# Nanobody variants against a putative bacterial aldolase

The site on this target, a putative bacterial 4-hydroxy-4-methyl-2-oxoglutarate aldolase, poses a problem of mixed chemistry. Its helices place leucines and a tyrosine beside histidines and acidic side chains, while the adjoining loops carry prolines and arginines. A nanobody (VHH) has to cover the nonpolar surface without leaving buried polar groups short of partners.

Target sequence: MSGLNWGPDADARLAAIREDLAGVSTASACQLLIHLGWRNAHLLGLRPLQPLGRGVRLVGRARTCQYLMRRGPEGGHDPERRRTSAEIVLIEAIEPGDIFCVDALGVTTAGIIGDILTARLGARGAVAAIINGAVRDAPYIKEIGLPVLAATTHPSHSGRDLVAVDYDQPINMAGAQVLPGDIILADDEGALAMPLDLAEYVAEHGPLKERLEEWIRAKITAGGSIHDYYPPTPEKVAEYEHETDGRSGHARP

Starting nanobody: QVQLVESGGGLVQPGGSLRLSCAASGRNFDVYDINWVRQPPGKGLEWVSGITHNGASKTYADSVEGRFTIIRDNDKKMVYLQMTSLKTEDTAVYYCAKGIPWGFSNLLEEEGQGTQVTVSS

All structures here are predictions, and every outcome is computed from their interfaces rather than measured. Numbering is sequential along each chain and follows no antibody scheme. Each step makes its swaps in the template, the best nanobody so far.

## Step 1: R27L and D33E

With R27L and D33E, the model rates the nanobody far less likely to bind. In the template, binder Arg27 lies against the similarly charged target Arg13, and binder Asp33 hydrogen-bonds to target His35. Leucine removes the charge, while glutamate keeps the acid but extends it by a carbon. The variant cannot be placed reliably, so neither swap can be singled out. The start remains the template.

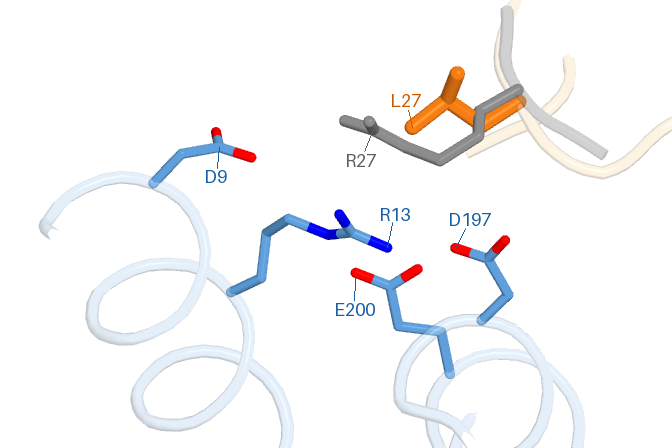
R27L is overlaid on the earlier pose near target Arg13 and Glu200, with the old side chain gray, the new one orange and target residues blue. Each close-up shows one of several predicted models, with close polar atoms joined by dashes; the text counts only contacts that most of the models share.

## Step 2: D33F and I100Q

Pairing D33F with I100Q makes predicted binding much less likely. Phenylalanine cannot reproduce the hydrogen bond from binder Asp33 to target His35, and glutamine puts a polar amide where binder Ile100 rests on target Leu208. Either mismatch could be responsible, but there is no dependable pose to check. Both swaps are dropped.

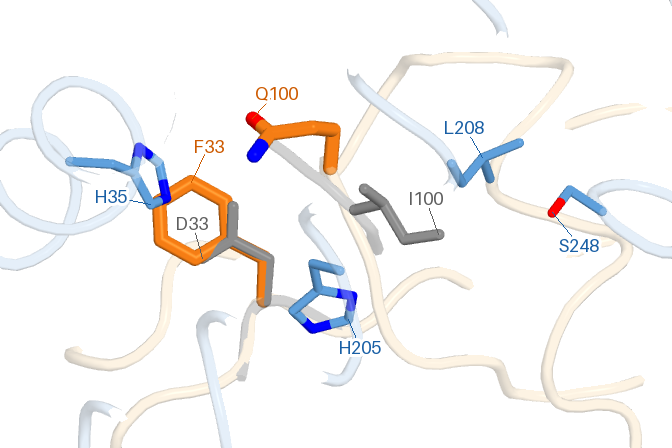
I100Q and D33F are overlaid on the earlier pose, with target His35, His205 and Leu208.

## Step 3: R27P and E110S

The R27P and E110S variant is less likely to bind, by the model. Binder Arg27 sits against target Arg13 in the template, while binder Glu110 only grazes target His250. Proline removes the like-charge pairing but also restricts the backbone, which might distort the loop. The variant's placement is too uncertain to confirm this, and the template stays.

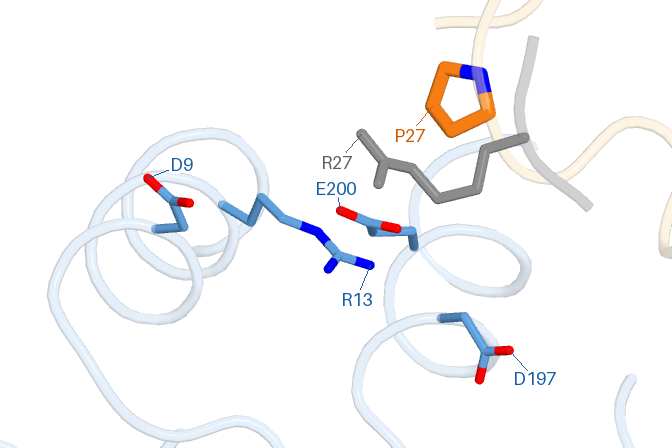
R27P is shown with target Asp9, Arg13, Asp197 and Glu200.

## Step 4: Y32V and G99H

Y32V together with G99H sharply lowers the predicted likelihood of binding. Binder Tyr32 lies against target Tyr201 and Glu204 and hydrogen-bonds to the latter, and valine has neither the reach nor the hydroxyl to do the same. Binder Gly99 just brushes target His205, where an added ring may not fit. Both explanations are inferences, since no clear pose emerges. Neither swap is kept.

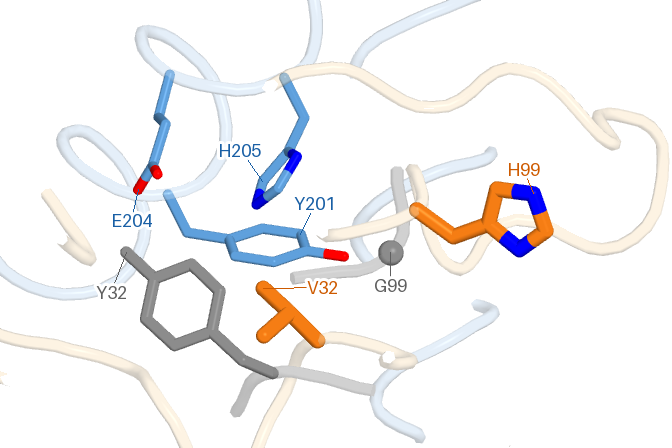
Y32V and G99H appear beside target Tyr201, Glu204 and His205.

## Step 5: D33Q and L107Y

The model finds a nanobody carrying D33Q and L107Y far less likely to bind. Binder Leu107 occupies a nonpolar patch formed by target Leu208, Leu212 and Val237, which may not accept a larger side chain with a polar tip. Glutamine also replaces the acid that bonds to target His35. The variant has no trustworthy pose, and this step cannot separate the two effects. The template is unchanged.

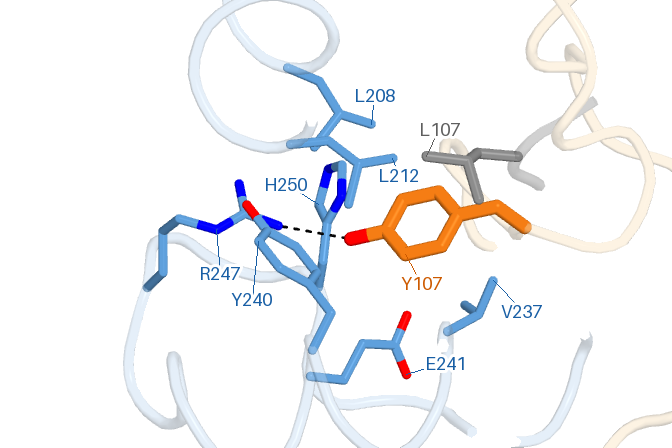
L107Y is shown among target residues including Leu208, Leu212 and Val237.

## Step 6: V31L

V31L alone makes the nanobody more likely to bind, by the model. Binder Val31 touches target Leu36 and Tyr201, whereas leucine keeps Tyr201 and exchanges Leu36 for Leu198. The longer nonpolar side chain probably fits better against the helix bearing Leu198 and Tyr201. This variant becomes the template.

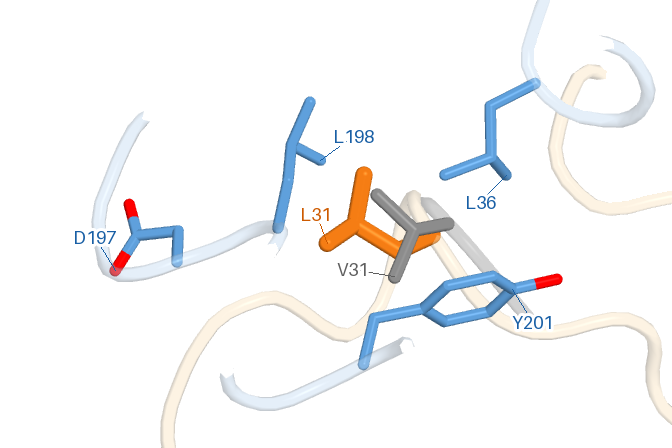
V31L is shown with target Leu36, Asp197, Leu198 and Tyr201.

## Step 7: D33Q

With D33Q as the only swap, predicted binding becomes far less likely. Binder Asp33 rests against target His35 and hydrogen-bonds to it, but glutamine hardly reaches that ring. An amide can form hydrogen bonds too, so the result suggests that aspartate's short length, its charge or both matter here. This swap could also account for much of the loss in step 5. The template keeps Asp33.

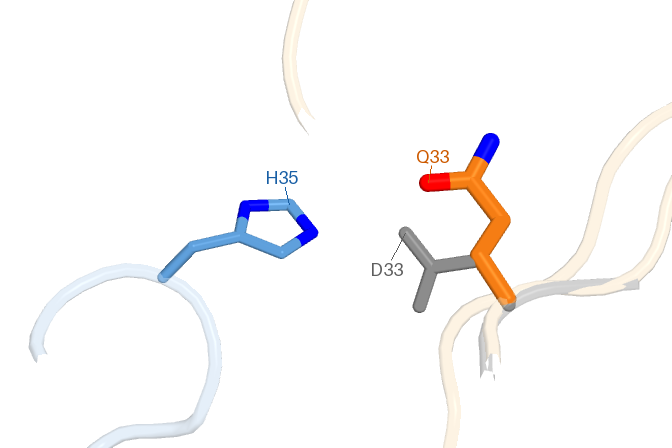
D33Q appears next to target His35.

## Step 8: L31V and K98G

L31V combined with K98G leaves the design much less likely to bind in the model. The first swap reverses step 6, removing the leucine that meets target Leu198 and Tyr201. The second removes the salt bridge from binder Lys98 to target Glu204, and glycine may also loosen the backbone at the base of the long third binding loop. Without a reliable pose, their shares of the loss are unclear. Both are discarded.

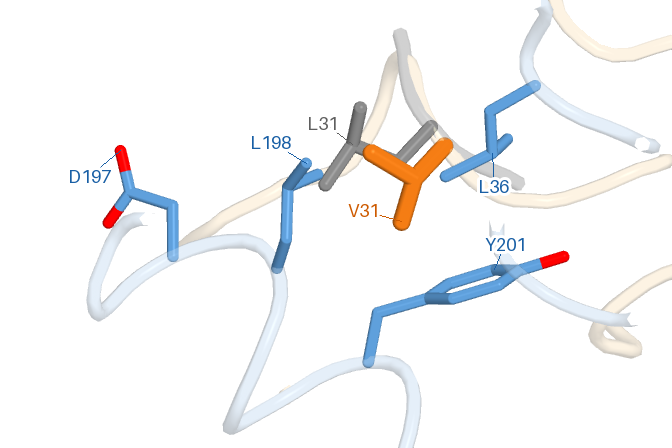
L31V is overlaid on the earlier pose, with target Leu36, Leu198 and Tyr201.

## Step 9: N28E and F104Y

After N28E and F104Y, the model judges binding less likely. Binder Phe104 contacts target Leu212 and Pro232, and tyrosine adds Ile216, Pro231 and a hydrogen bond to Glu213. Binder Glu110 also gains a backbone hydrogen bond to target Arg252.

Against these gains, the hydrogen bond from binder Asn28 to target Asp197 gives way to a close approach between acids. That repulsion may outweigh the new contacts, although neither swap is tested alone. The template stays as it is.

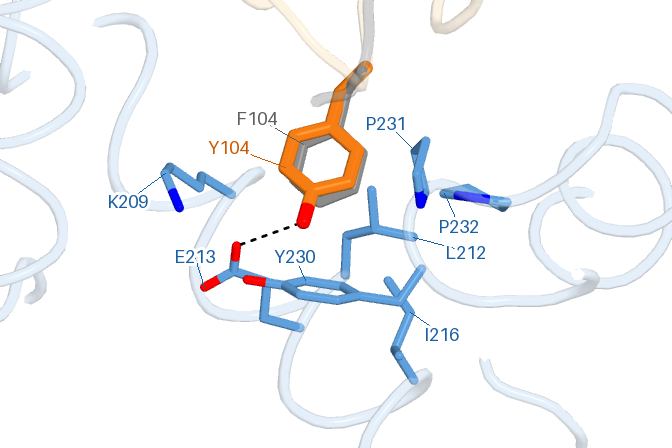
F104Y is shown with target Leu212, Glu213, Ile216, Pro231 and Pro232.

## Step 10: S105L and N106V

S105L and N106V together raise the predicted likelihood of binding. Binder Ser105 has no consistent partner, whereas leucine settles against target Leu212. Binder Asn106 leans on target Arg252, while valine only skims target His250. Covering more nonpolar surface is a plausible benefit, but the pose shifts as well, so the credit belongs to the pair. Both swaps join V31L in the template.

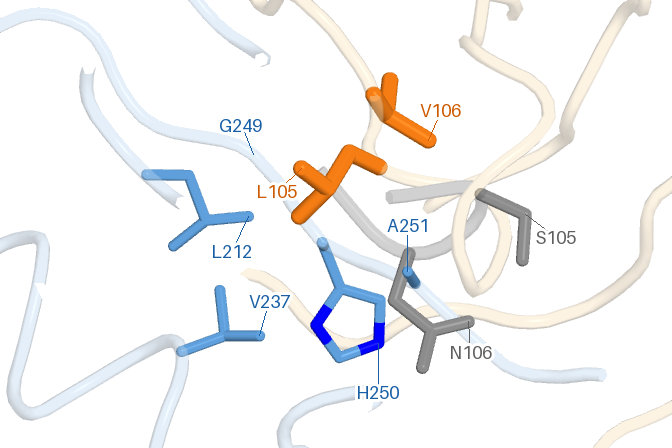
N106V and S105L are shown near target Leu212, Val237 and His250, with the old binder overlaid on the new pose.

## Step 11: D33H

The D33H variant is far less likely to bind, according to the model. Histidine loses aspartate's hydrogen bond and packing with target His35, and makes only glancing contact with target Leu36 and Tyr201. Binder His53 also leaves His35, and binder Leu107 leaves target Leu208, although binder Leu45 gains target His250. The small acid appears to help seat the surrounding interface, and the template retains it.

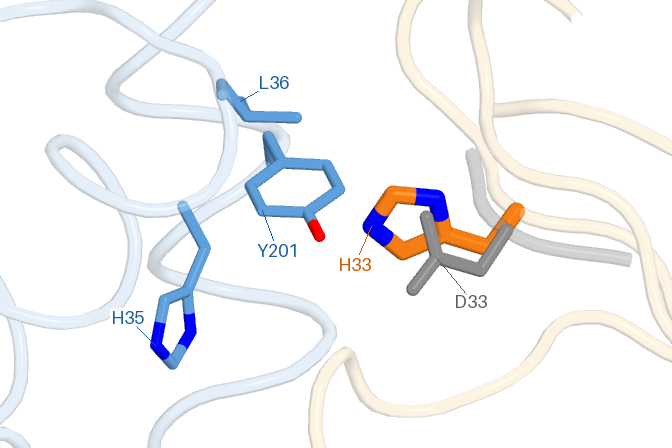
D33H is shown with target His35, Leu36 and Tyr201.

## Step 12: W102G and G103D

With W102G and G103D, predicted binding is about as likely as before. Binder Trp102 lies against target Lys209, Glu213 and Tyr230, and binder Gly103 brushes target Pro231. Neither replacement holds a lasting contact, while binder Leu45 picks up target His250. The contacts do not explain why losing so large a ring costs so little. The swaps are not carried forward.

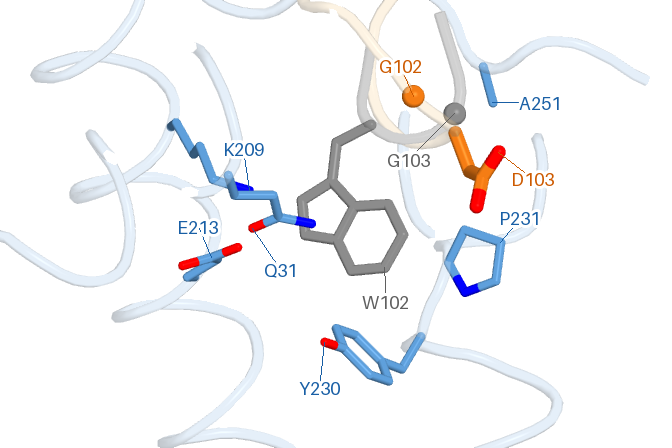
W102G and G103D appear with target Lys209, Glu213, Tyr230 and Pro231.

## Step 13: L31K and F104V

L31K plus F104V gives a design that the model considers less likely to bind. Binder Lys31 keeps leucine's contacts with target Leu198 and Tyr201, adds Leu36 and forms a salt bridge with Asp197. Meanwhile, binder Asn28 moves its hydrogen bond from target Asp197 to Glu200. Binder Phe104 has no regular partner in this template, and valine only grazes target Pro232, Ala251 and Arg252.

Lysine may compete with Asn28 or pay a price for shedding water, but the contacts give no clear cause. Neither swap is retained.

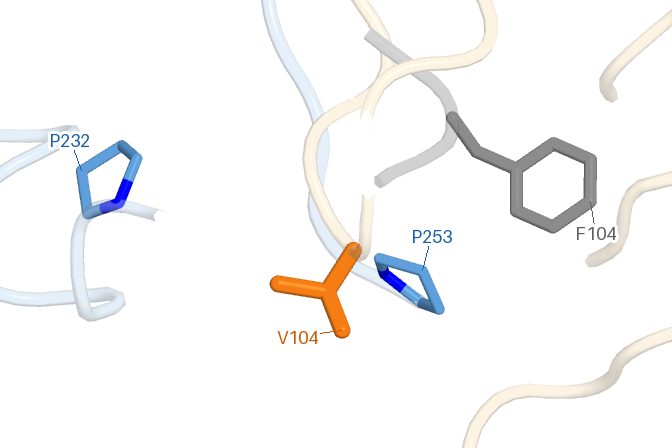
F104V is shown near target Pro232 and Pro253, with the old binder overlaid on the new pose.

## Step 14: K98S and F104H

K98S and F104H make the nanobody far more likely to bind, by the model. Binder Ser98 gives up lysine's salt bridge to target Glu204 and only lightly touches Glu204 and His205. Binder His104 just reaches target Arg252, where phenylalanine has no stable contact.

The pose shifts, bringing binder Leu45 onto target His250, binder Ile100 onto target Leu32 and binder Leu105 onto target Pro232. Binder His53 and Pro101 lose target His35 and Leu32, respectively. Since the new side chains touch so little, the gain probably comes from this reseating, and it cannot be assigned to either swap alone. Both are kept.

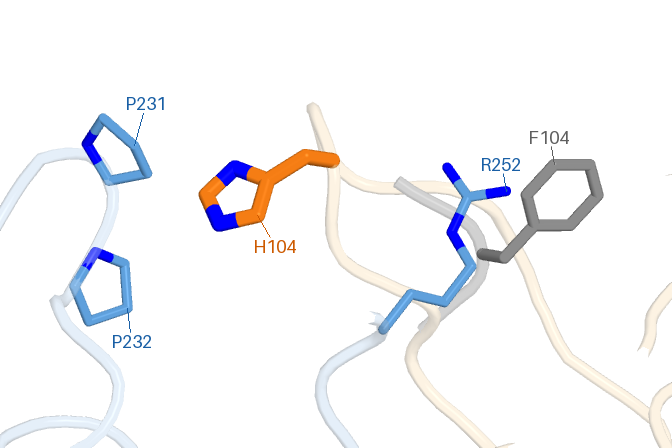
F104H is shown near target Pro231, Pro232 and Arg252, with the old binder overlaid on the new pose.

## The design with V31L, K98S, F104H, S105L and N106V

The step 14 variant ranks highest in the series. The model places it with confidence and rates it far more likely to bind than the start.

Final nanobody: QVQLVESGGGLVQPGGSLRLSCAASGRNFDLYDINWVRQPPGKGLEWVSGITHNGASKTYADSVEGRFTIIRDNDKKMVYLQMTSLKTEDTAVYYCASGIPWGHLVLLEEEGQGTQVTVSS

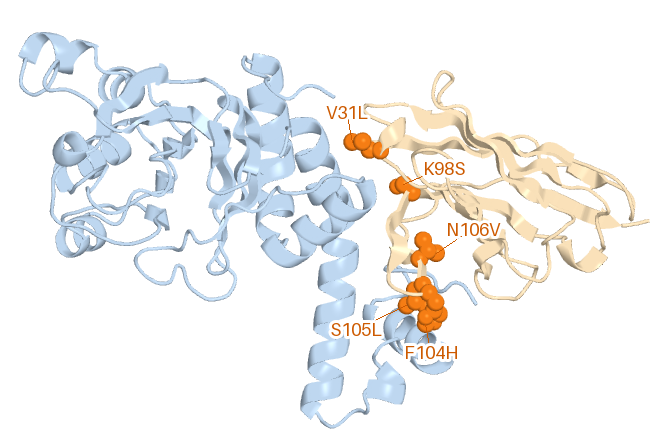
The whole final complex is shown with the target pale blue, the binder pale orange and the side chains that differ from the start as orange spheres.

## What this target wants from a binder

The predictions most clearly favor aspartate at binder position 33, facing target His35. Glutamine and histidine each cause a large loss alone, and paired swaps containing glutamate or phenylalanine also fare far worse. At binder position 31, leucine is preferred to valine beside target Leu198 and Tyr201. Nearby, binder Asn28 and Tyr32 supply neutral hydrogen-bond partners for target Asp197 and Glu204, though the evidence for them comes from paired swaps.

In the long loop, the favored design sets nonpolar side chains against nonpolar surface. Binder Ile100 and Leu107 cover target Leu208, and binder Leu105 meets target Pro232 and Val237. The binder's Leu105 and Val106 are supported as a pair, as are Ser98 and His104. Binder Trp102 makes broad contact in the final complex, yet an earlier template tolerates its removal alongside G103D.

The predictions argue against replacing binder Asp33 and, less firmly, against an acid beside target Asp197 or polar groups at binder positions 100 and 107. They also discourage judging a swap by salt bridges alone, since a variant that gains one ranks lower and the highest-ranked design gives one up.